An isochorismatase-like domain-containing protein presents a mixed chemical problem. The site combines a strand whose backbone offers hydrogen bonds, a hydrophobic patch rich in aromatic rings, and a stretch of histidines and charged side chains. A binder has to cover the nonpolar surface without leaving polar groups buried and unpaired.

Target sequence: MYRSGDTTGLALVVIDMINTYDHEDAELLVPSARRIVPVVADLIGRARAAETPVIYANDNFGAWRSHHGELVDAALATRHADLVEPIRPDEDSLFVVKARHSVFYETPLTYLLWHLGVGHVVLSGQVTEQCILYSALDAHIRHLEVTVPRDAVASIHPQLGSAALEMMERNMGARIVTAEEIDLTGP

Starting minibinder, 93 residues: GDTVYEMFQVFDSEEAQEDMLEEFRRVLEEEGYDGVTVEIVDPDMPDSYVLLVVIDQSEDSDVDPSEVVRLLNDAVAERGLYPNNYFSRYRRR

Predicted complex (target, then binder):
Amino acid sequence: MYRSGDTTGLALVVIDMINTYDHEDAELLVPSARRIVPVVADLIGRARAAETPVIYANDNFGAWRSHHGELVDAALATRHADLVEPIRPDEDSLFVVKARHSVFYETPLTYLLWHLGVGHVVLSGQVTEQCILYSALDAHIRHLEVTVPRDAVASIHPQLGSAALEMMERNMGARIVTAEEIDLTGP
Amino acid sequence: GDTVYEMFQVFDSEEAQEDMLEEFRRVLEEEGYDGVTVEIVDPDMPDSYVLLVVIDQSEDSDVDPSEVVRLLNDAVAERGLYPNNYFSRYRRR
């Protein structure tokens, strides 16, 4: 479903980057996350400067009911705080809590994008072969334009991440580019 | 400045929206939160039923948004609804 008329705004969606990295797969993810954090931070800064919506979509671990500040505080209290500090939400950031699936599954993201007049999402963060892939499919199904910066998504398994990017491009019509190639000022 | 924390809770039915409006107001009053309001938002999107919770965050406010969000999430969950079906932000008024 999409808005009638000319509104085709863009939003930057930062997926699962507010993270303690205390889960079993963290060892495999951290090197990839460390590589992308400066790029994600640059995307966020550019989006903020352009007054383009920045939406943080983050897993709350199911059993945890929390305000996003609690998620940020928990992540900053760990040994990997350096991966979170550069990308922490500001006053104008929007925050969506999700399960370990698509950012659309059982979340208000569809309503939020409608409310903002957004028809194009830039999906950044982690994990490329999991939440990013699943979210690209759900965005595609909803007729949203999807862009994925390949240098701002992190993988647990590099070969799966590469395959996921190819699937997003071939099967979901996603535009796979570098963060530098993205114009965050919209159409 | 005049900062607020906004929580947009989304429901699948008008019945749930109306029920939770009353419940949110009840638990907020019971806990003595004076700097928190709850209103119905009438969105343009069909079949979306939204409550906007606004939490005063001015320098004089002593309201902790994390405590309020936890209280309201608990209320949603006690009714068998999805407490995570909300988005939030800080905003200058």

All structures and outcomes here are computed predictions, with no experimental support.

At the outset, binder strand 4 pairs with the target backbone at F95 and sets its own F87 among target L94, P108, Y111 and L112. Binder helix 2 lies along target R65, H67 and E70, while a binder loop meets target Y111 and W114. Each mutant is made from, and compared with, the parent sequence, meaning the best design so far. Mutations always name binder residues.

## Mutant 1: Y82->N

Loop residue Y82 rests against target E106. The prediction places Y82->N above the parent sequence, and the mutation is kept. Asparagine hydrogen-bonds to the backbone of target E106, suggesting that a small amide suits this polar spot better than a bulky ring.

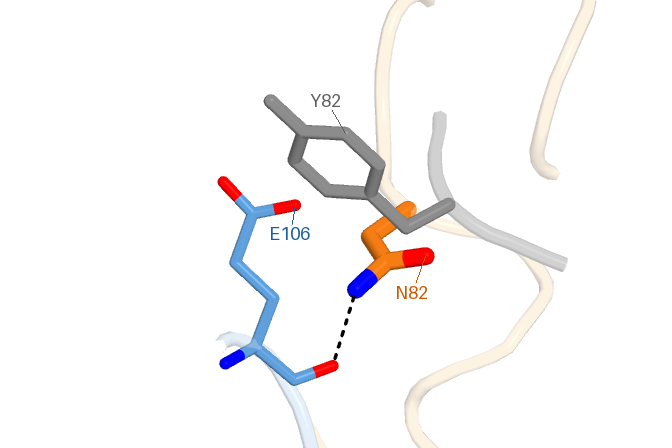
Y82->N beside target E106, with the old side chain gray, the new one orange and the target blue. In every panel, a dashed line is a polar contact in that particular model; the text goes by what most predictions agree on, which may be fewer bonds.

## Mutant 2: Y90->F

On strand 4, Y90 touches target H67, H68 and E91 and hydrogen-bonds to H67. The Y90->F mutant is predicted to bind about equally well and is set aside. Phenylalanine loses target H67 but keeps the other contacts, so the hydroxyl appears dispensable.

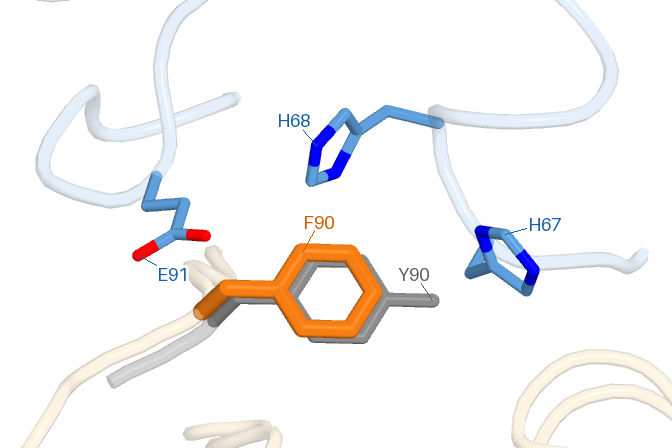
Y90->F with target H67, H68 and E91.

## Mutant 3: Y5->I and D74->S

Y5, on strand 1, lies against target H67 and H68; D74, on helix 2, grazes target W64 and R65. With both mutations, the binder is expected to bind about as tightly, and the parent sequence stands. Isoleucine scarcely reaches target H67, and serine has no lasting partner. The contacts do not explain why losing the ring costs so little.

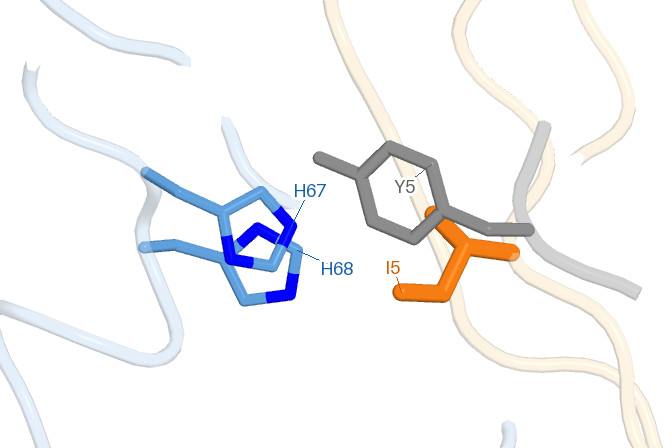
Y5->I with target H67 and H68.

## Mutant 4: P83->W and S88->L

Loop residue P83 touches target W64, while S88 on strand 4 pairs with the backbone of target F95. Predicted affinity goes down, and both mutations are dropped. Tryptophan adds contact with target R65 and leucine with target H68, but binder Y5, V10 and R70 each lose packing. The extra bulk may unseat neighbouring parts of the interface.

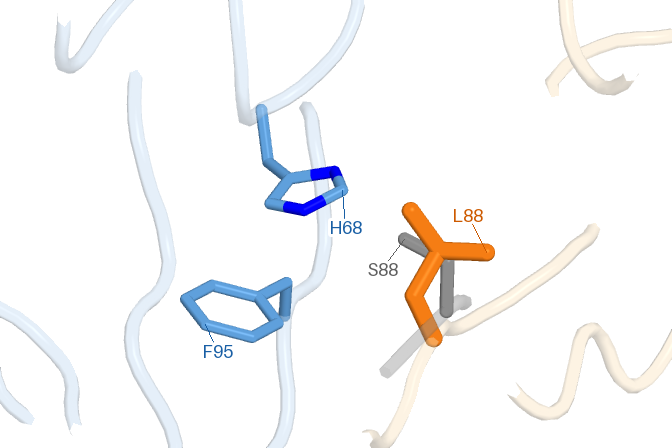
S88->L with target H68 and F95.

## Mutant 5: R70->E

On helix 2, R70 lies against target R65, bringing like charges together. For R70->E, we would expect binding on par with that of the parent sequence, which is retained. Glutamate still touches target R65, so the apparent repulsion probably matters little.

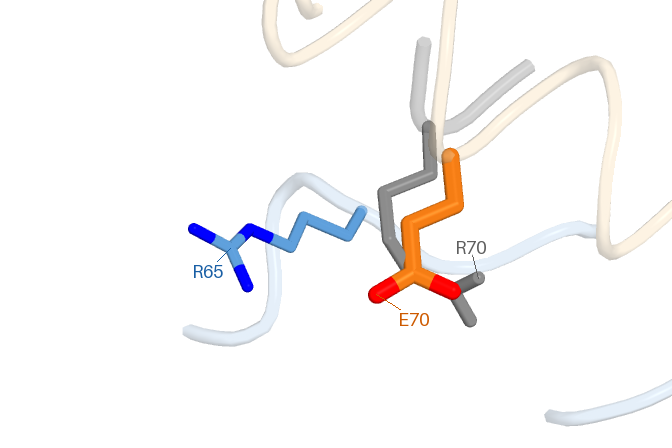
R70->E beside target R65.

## Mutant 6: T3->H and R70->W

T3, on strand 1, brushes target E91, and R70 again starts against target R65. Together the mutations make the modelled interaction neither stronger nor weaker, and they are left behind. Histidine remains marginal. Tryptophan adds packing and a hydrogen bond to target E70, perhaps offset by binder R92 losing its salt bridge to target E91.

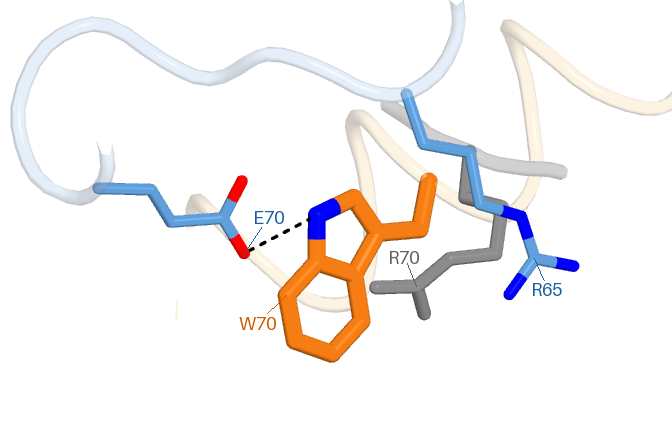
R70->W with target R65 and E70.

## Mutant 7: F8->W and P43->D

Neither F8 on strand 1 nor loop residue P43 holds a steady target contact in the parent sequence. The prediction ranks this mutant far higher, and both mutations are carried forward. Tryptophan reaches target H115, while aspartate lies against target Y111 and W114 and hydrogen-bonds to Y111. Fuller engagement of this aromatic helix probably explains the gain, though neither mutation is tested alone.

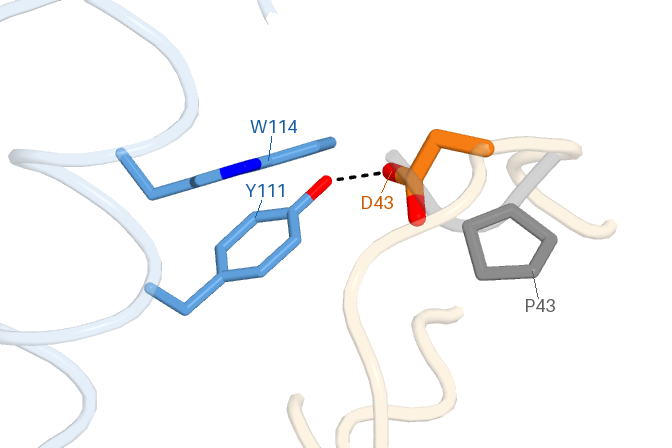
P43->D with target Y111 and W114.

## Mutant 8: N73->D and Y90->Q

N73, on helix 2, hydrogen-bonds to target S66; Y90 touches target H67, H68 and E91. The mutant is predicted to bind about equally well and is not adopted. Aspartate meets target R65, while glutamine gives up the ring's packing and pairs its backbone with target D92. Gains and losses may cancel.

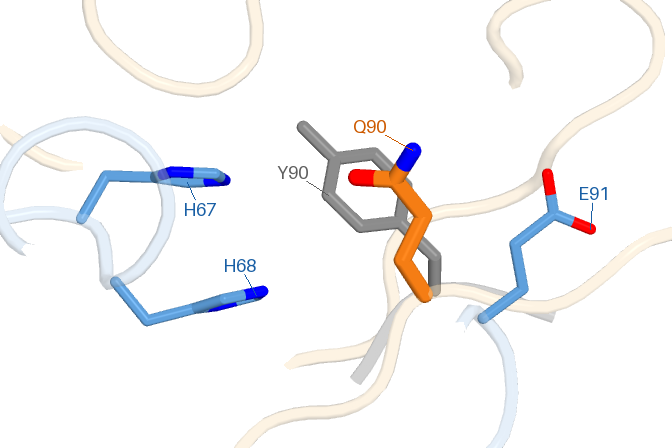
Y90->Q with target H67, H68 and E91.

## Mutant 9: P65->L and Y90->F

P65, on helix 2, only skims target H67, which Y90 contacts along with target H68 and E91. With these mutations, the binder is expected to bind more tightly, and it becomes the parent sequence. Leucine settles against target H67, F90 pairs with the backbone of target D92, and binder T3 and Y5 gain hydrogen bonds to target E91 and H68, respectively. Since Y90->F alone is neutral in an earlier parent, leucine seems the likelier contributor, although the two may cooperate.

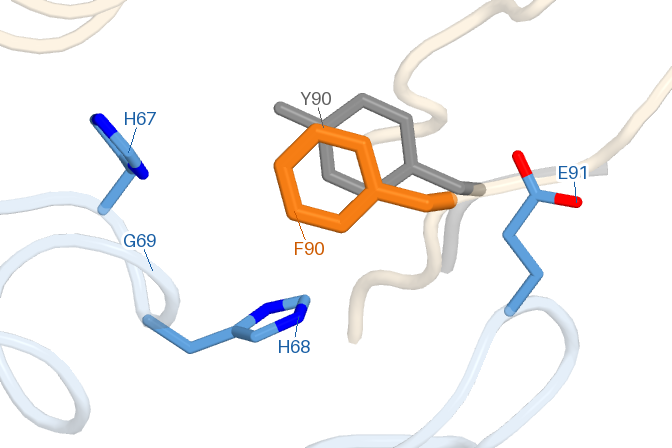
Y90->F with target H67, H68, G69 and E91.

## Mutant 10: V41->L and L65->T

Loop residue V41 grazes target Y111, and L65 rests on target H67. Predicted affinity falls, so the parent sequence stays. Both new residues keep those partners, but binder Y5 loses its hydrogen bond to target H68, and binder W8 leaves target H115. Smaller, more polar threonine may support the interface less well, though V41->L could also be responsible.

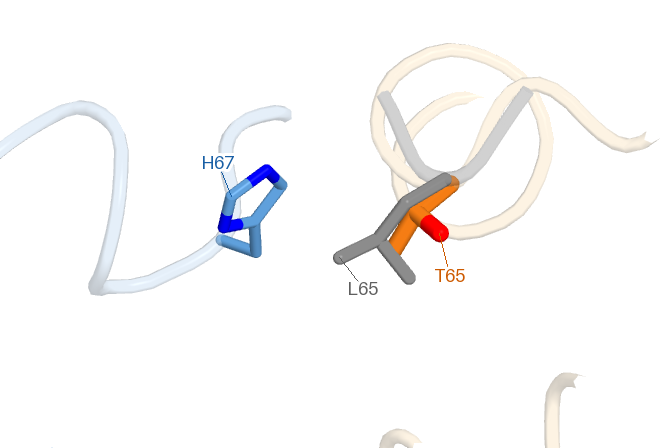
L65->T beside target H67.

## Mutant 11: D43->L and S48->W

Both loop residues touch target Y111; D43 also hydrogen-bonds to it and contacts target W114. The mutations weaken the computed interaction and are discarded. Both new side chains meet target Y111, and leucine reaches target H115, which binder W8 no longer touches. The lost aspartate hydrogen bond and crowding are both plausible causes.

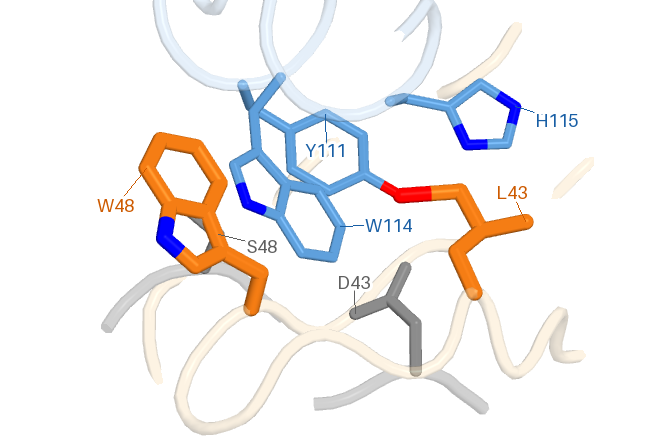
D43->L and S48->W with target Y111, W114 and H115.

## Mutant 12: L65->Y and R89->E

L65 contacts target H67, and R89 on strand 4 lies across target D92 and L94. The prediction puts this mutant far below the parent sequence, which is retained. Tyrosine still meets target H67, but binder Y5 loses its packing there and binder S66 its hydrogen bond. Glutamate keeps only target L94. Crowding at the histidine, repulsion from target D92, or both may be to blame.

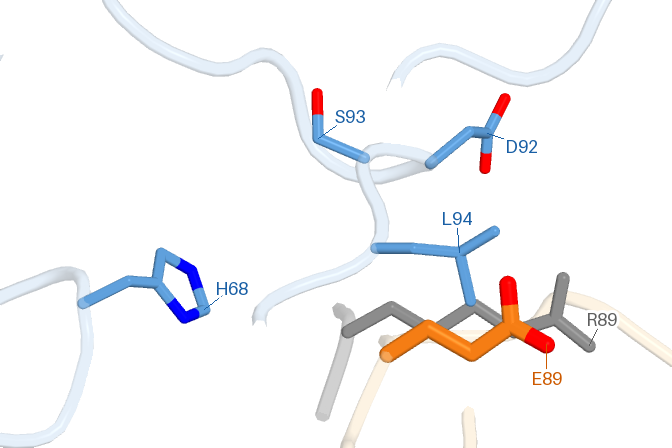
R89->E with target H68, D92, S93 and L94.

## Mutant 13: V10->M

On strand 1, V10 sits against target P108. The V10->M mutant binds about equally well in the model and is passed over. Methionine also reaches target Y111, but binder N82 loses its hydrogen bond to target E106, possibly an even trade.

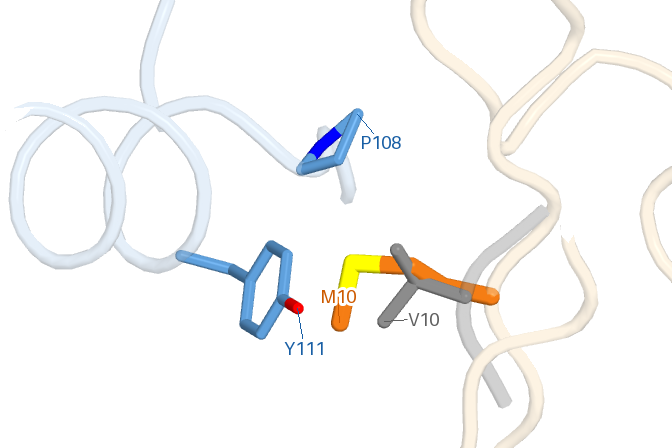
V10->M with target P108 and Y111.

## Mutant 14: T3->E

T3 hydrogen-bonds to target E91. With T3->E, the binder is expected to hold about as tightly, leaving the parent sequence unchanged. Glutamate finds no stable partner, which suggests that the hydrogen bond contributes little.

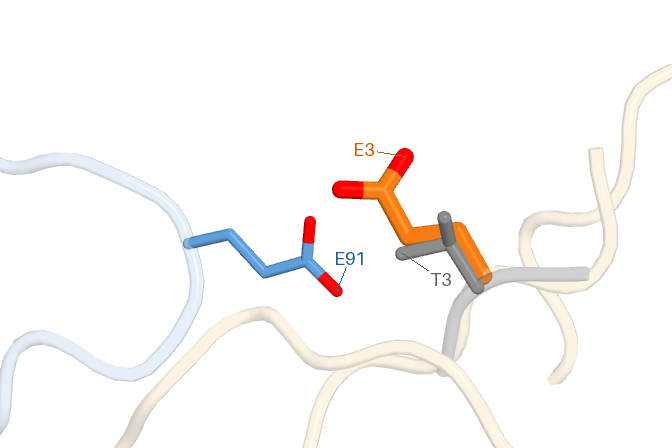
T3->E near target E91.

## Mutant 15: N85->M and Y86->I

Loop residue N85 brushes target E106, T107 and P108; Y86, on strand 4, lightly touches several target residues, including S66, H67 and V97. Predicted affinity stays about the same, and neither mutation is kept. Methionine packs more fully on the same partners and isoleucine meets target W64, but contacts lost by binder Y5, W8 and N73 may cancel any benefit.

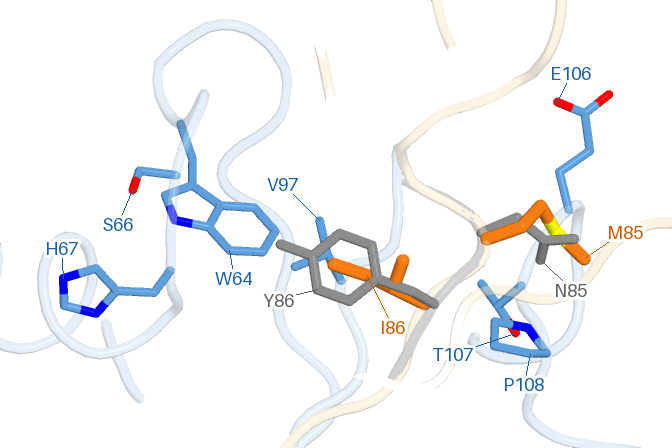
N85->M and Y86->I with target W64, S66, H67, V97 and E106 to P108.

## Mutant 16: N73->E

N73 now lies against target W64 and hydrogen-bonds to its backbone. For N73->E, we would expect binding comparable to that of the parent sequence, which stands. Glutamate contacts target R65 instead, and binder A77 and P83 leave target W64. This target loop seems to accept several arrangements.

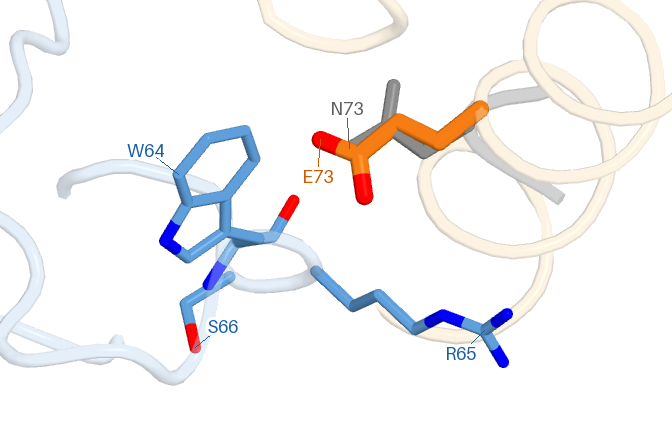
N73->E with target W64, R65 and S66.

## What the predictions favor

The best design is mutant 9, carrying F8->W, P43->D, P65->L, Y82->N and Y90->F. It is predicted to bind far better than the start, with a confidently modelled interface.

Final sequence: GDTVYEMWQVFDSEEAQEDMLEEFRRVLEEEGYDGVTVEIVDDDMPDSYVLLVVIDQSEDSDVDLSEVVRLLNDAVAERGLNPNNYFSRFRRR

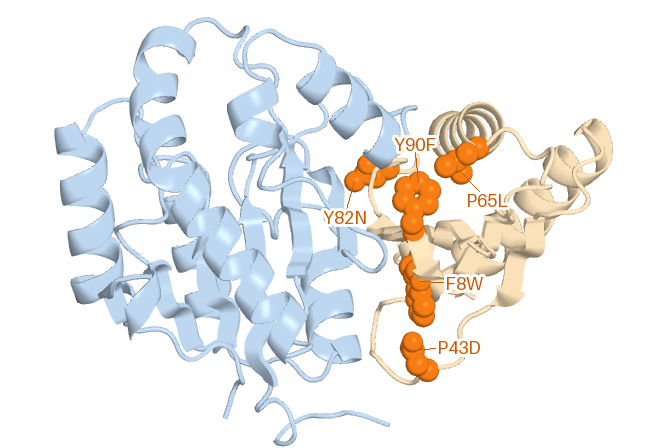
The final complex, with the target pale blue, the binder pale orange and side chains that differ from the start as orange spheres.

The modelled interface rests on binder strand 4, where S88 and F90 pair with the target backbone and F87, never varied here, covers the hydrophobic patch. At the target's aromatic helix, the predictions favor tryptophan at binder position 8 together with a short hydrogen-bond acceptor, aspartate, at 43. They also favor leucine at 65 against target H67, in company with F90, and a small amide at 82 for the backbone of target E106.

Binder positions 3, 70 and 73 tolerate varied chemistry, and extra contacts alone do not ensure a predicted gain. The combinations to avoid are added bulk at 83 and 88, leucine at 43 with tryptophan at 48, leucine at 41 with threonine at 65, and especially tyrosine at 65 with an acid at 89, next to target D92.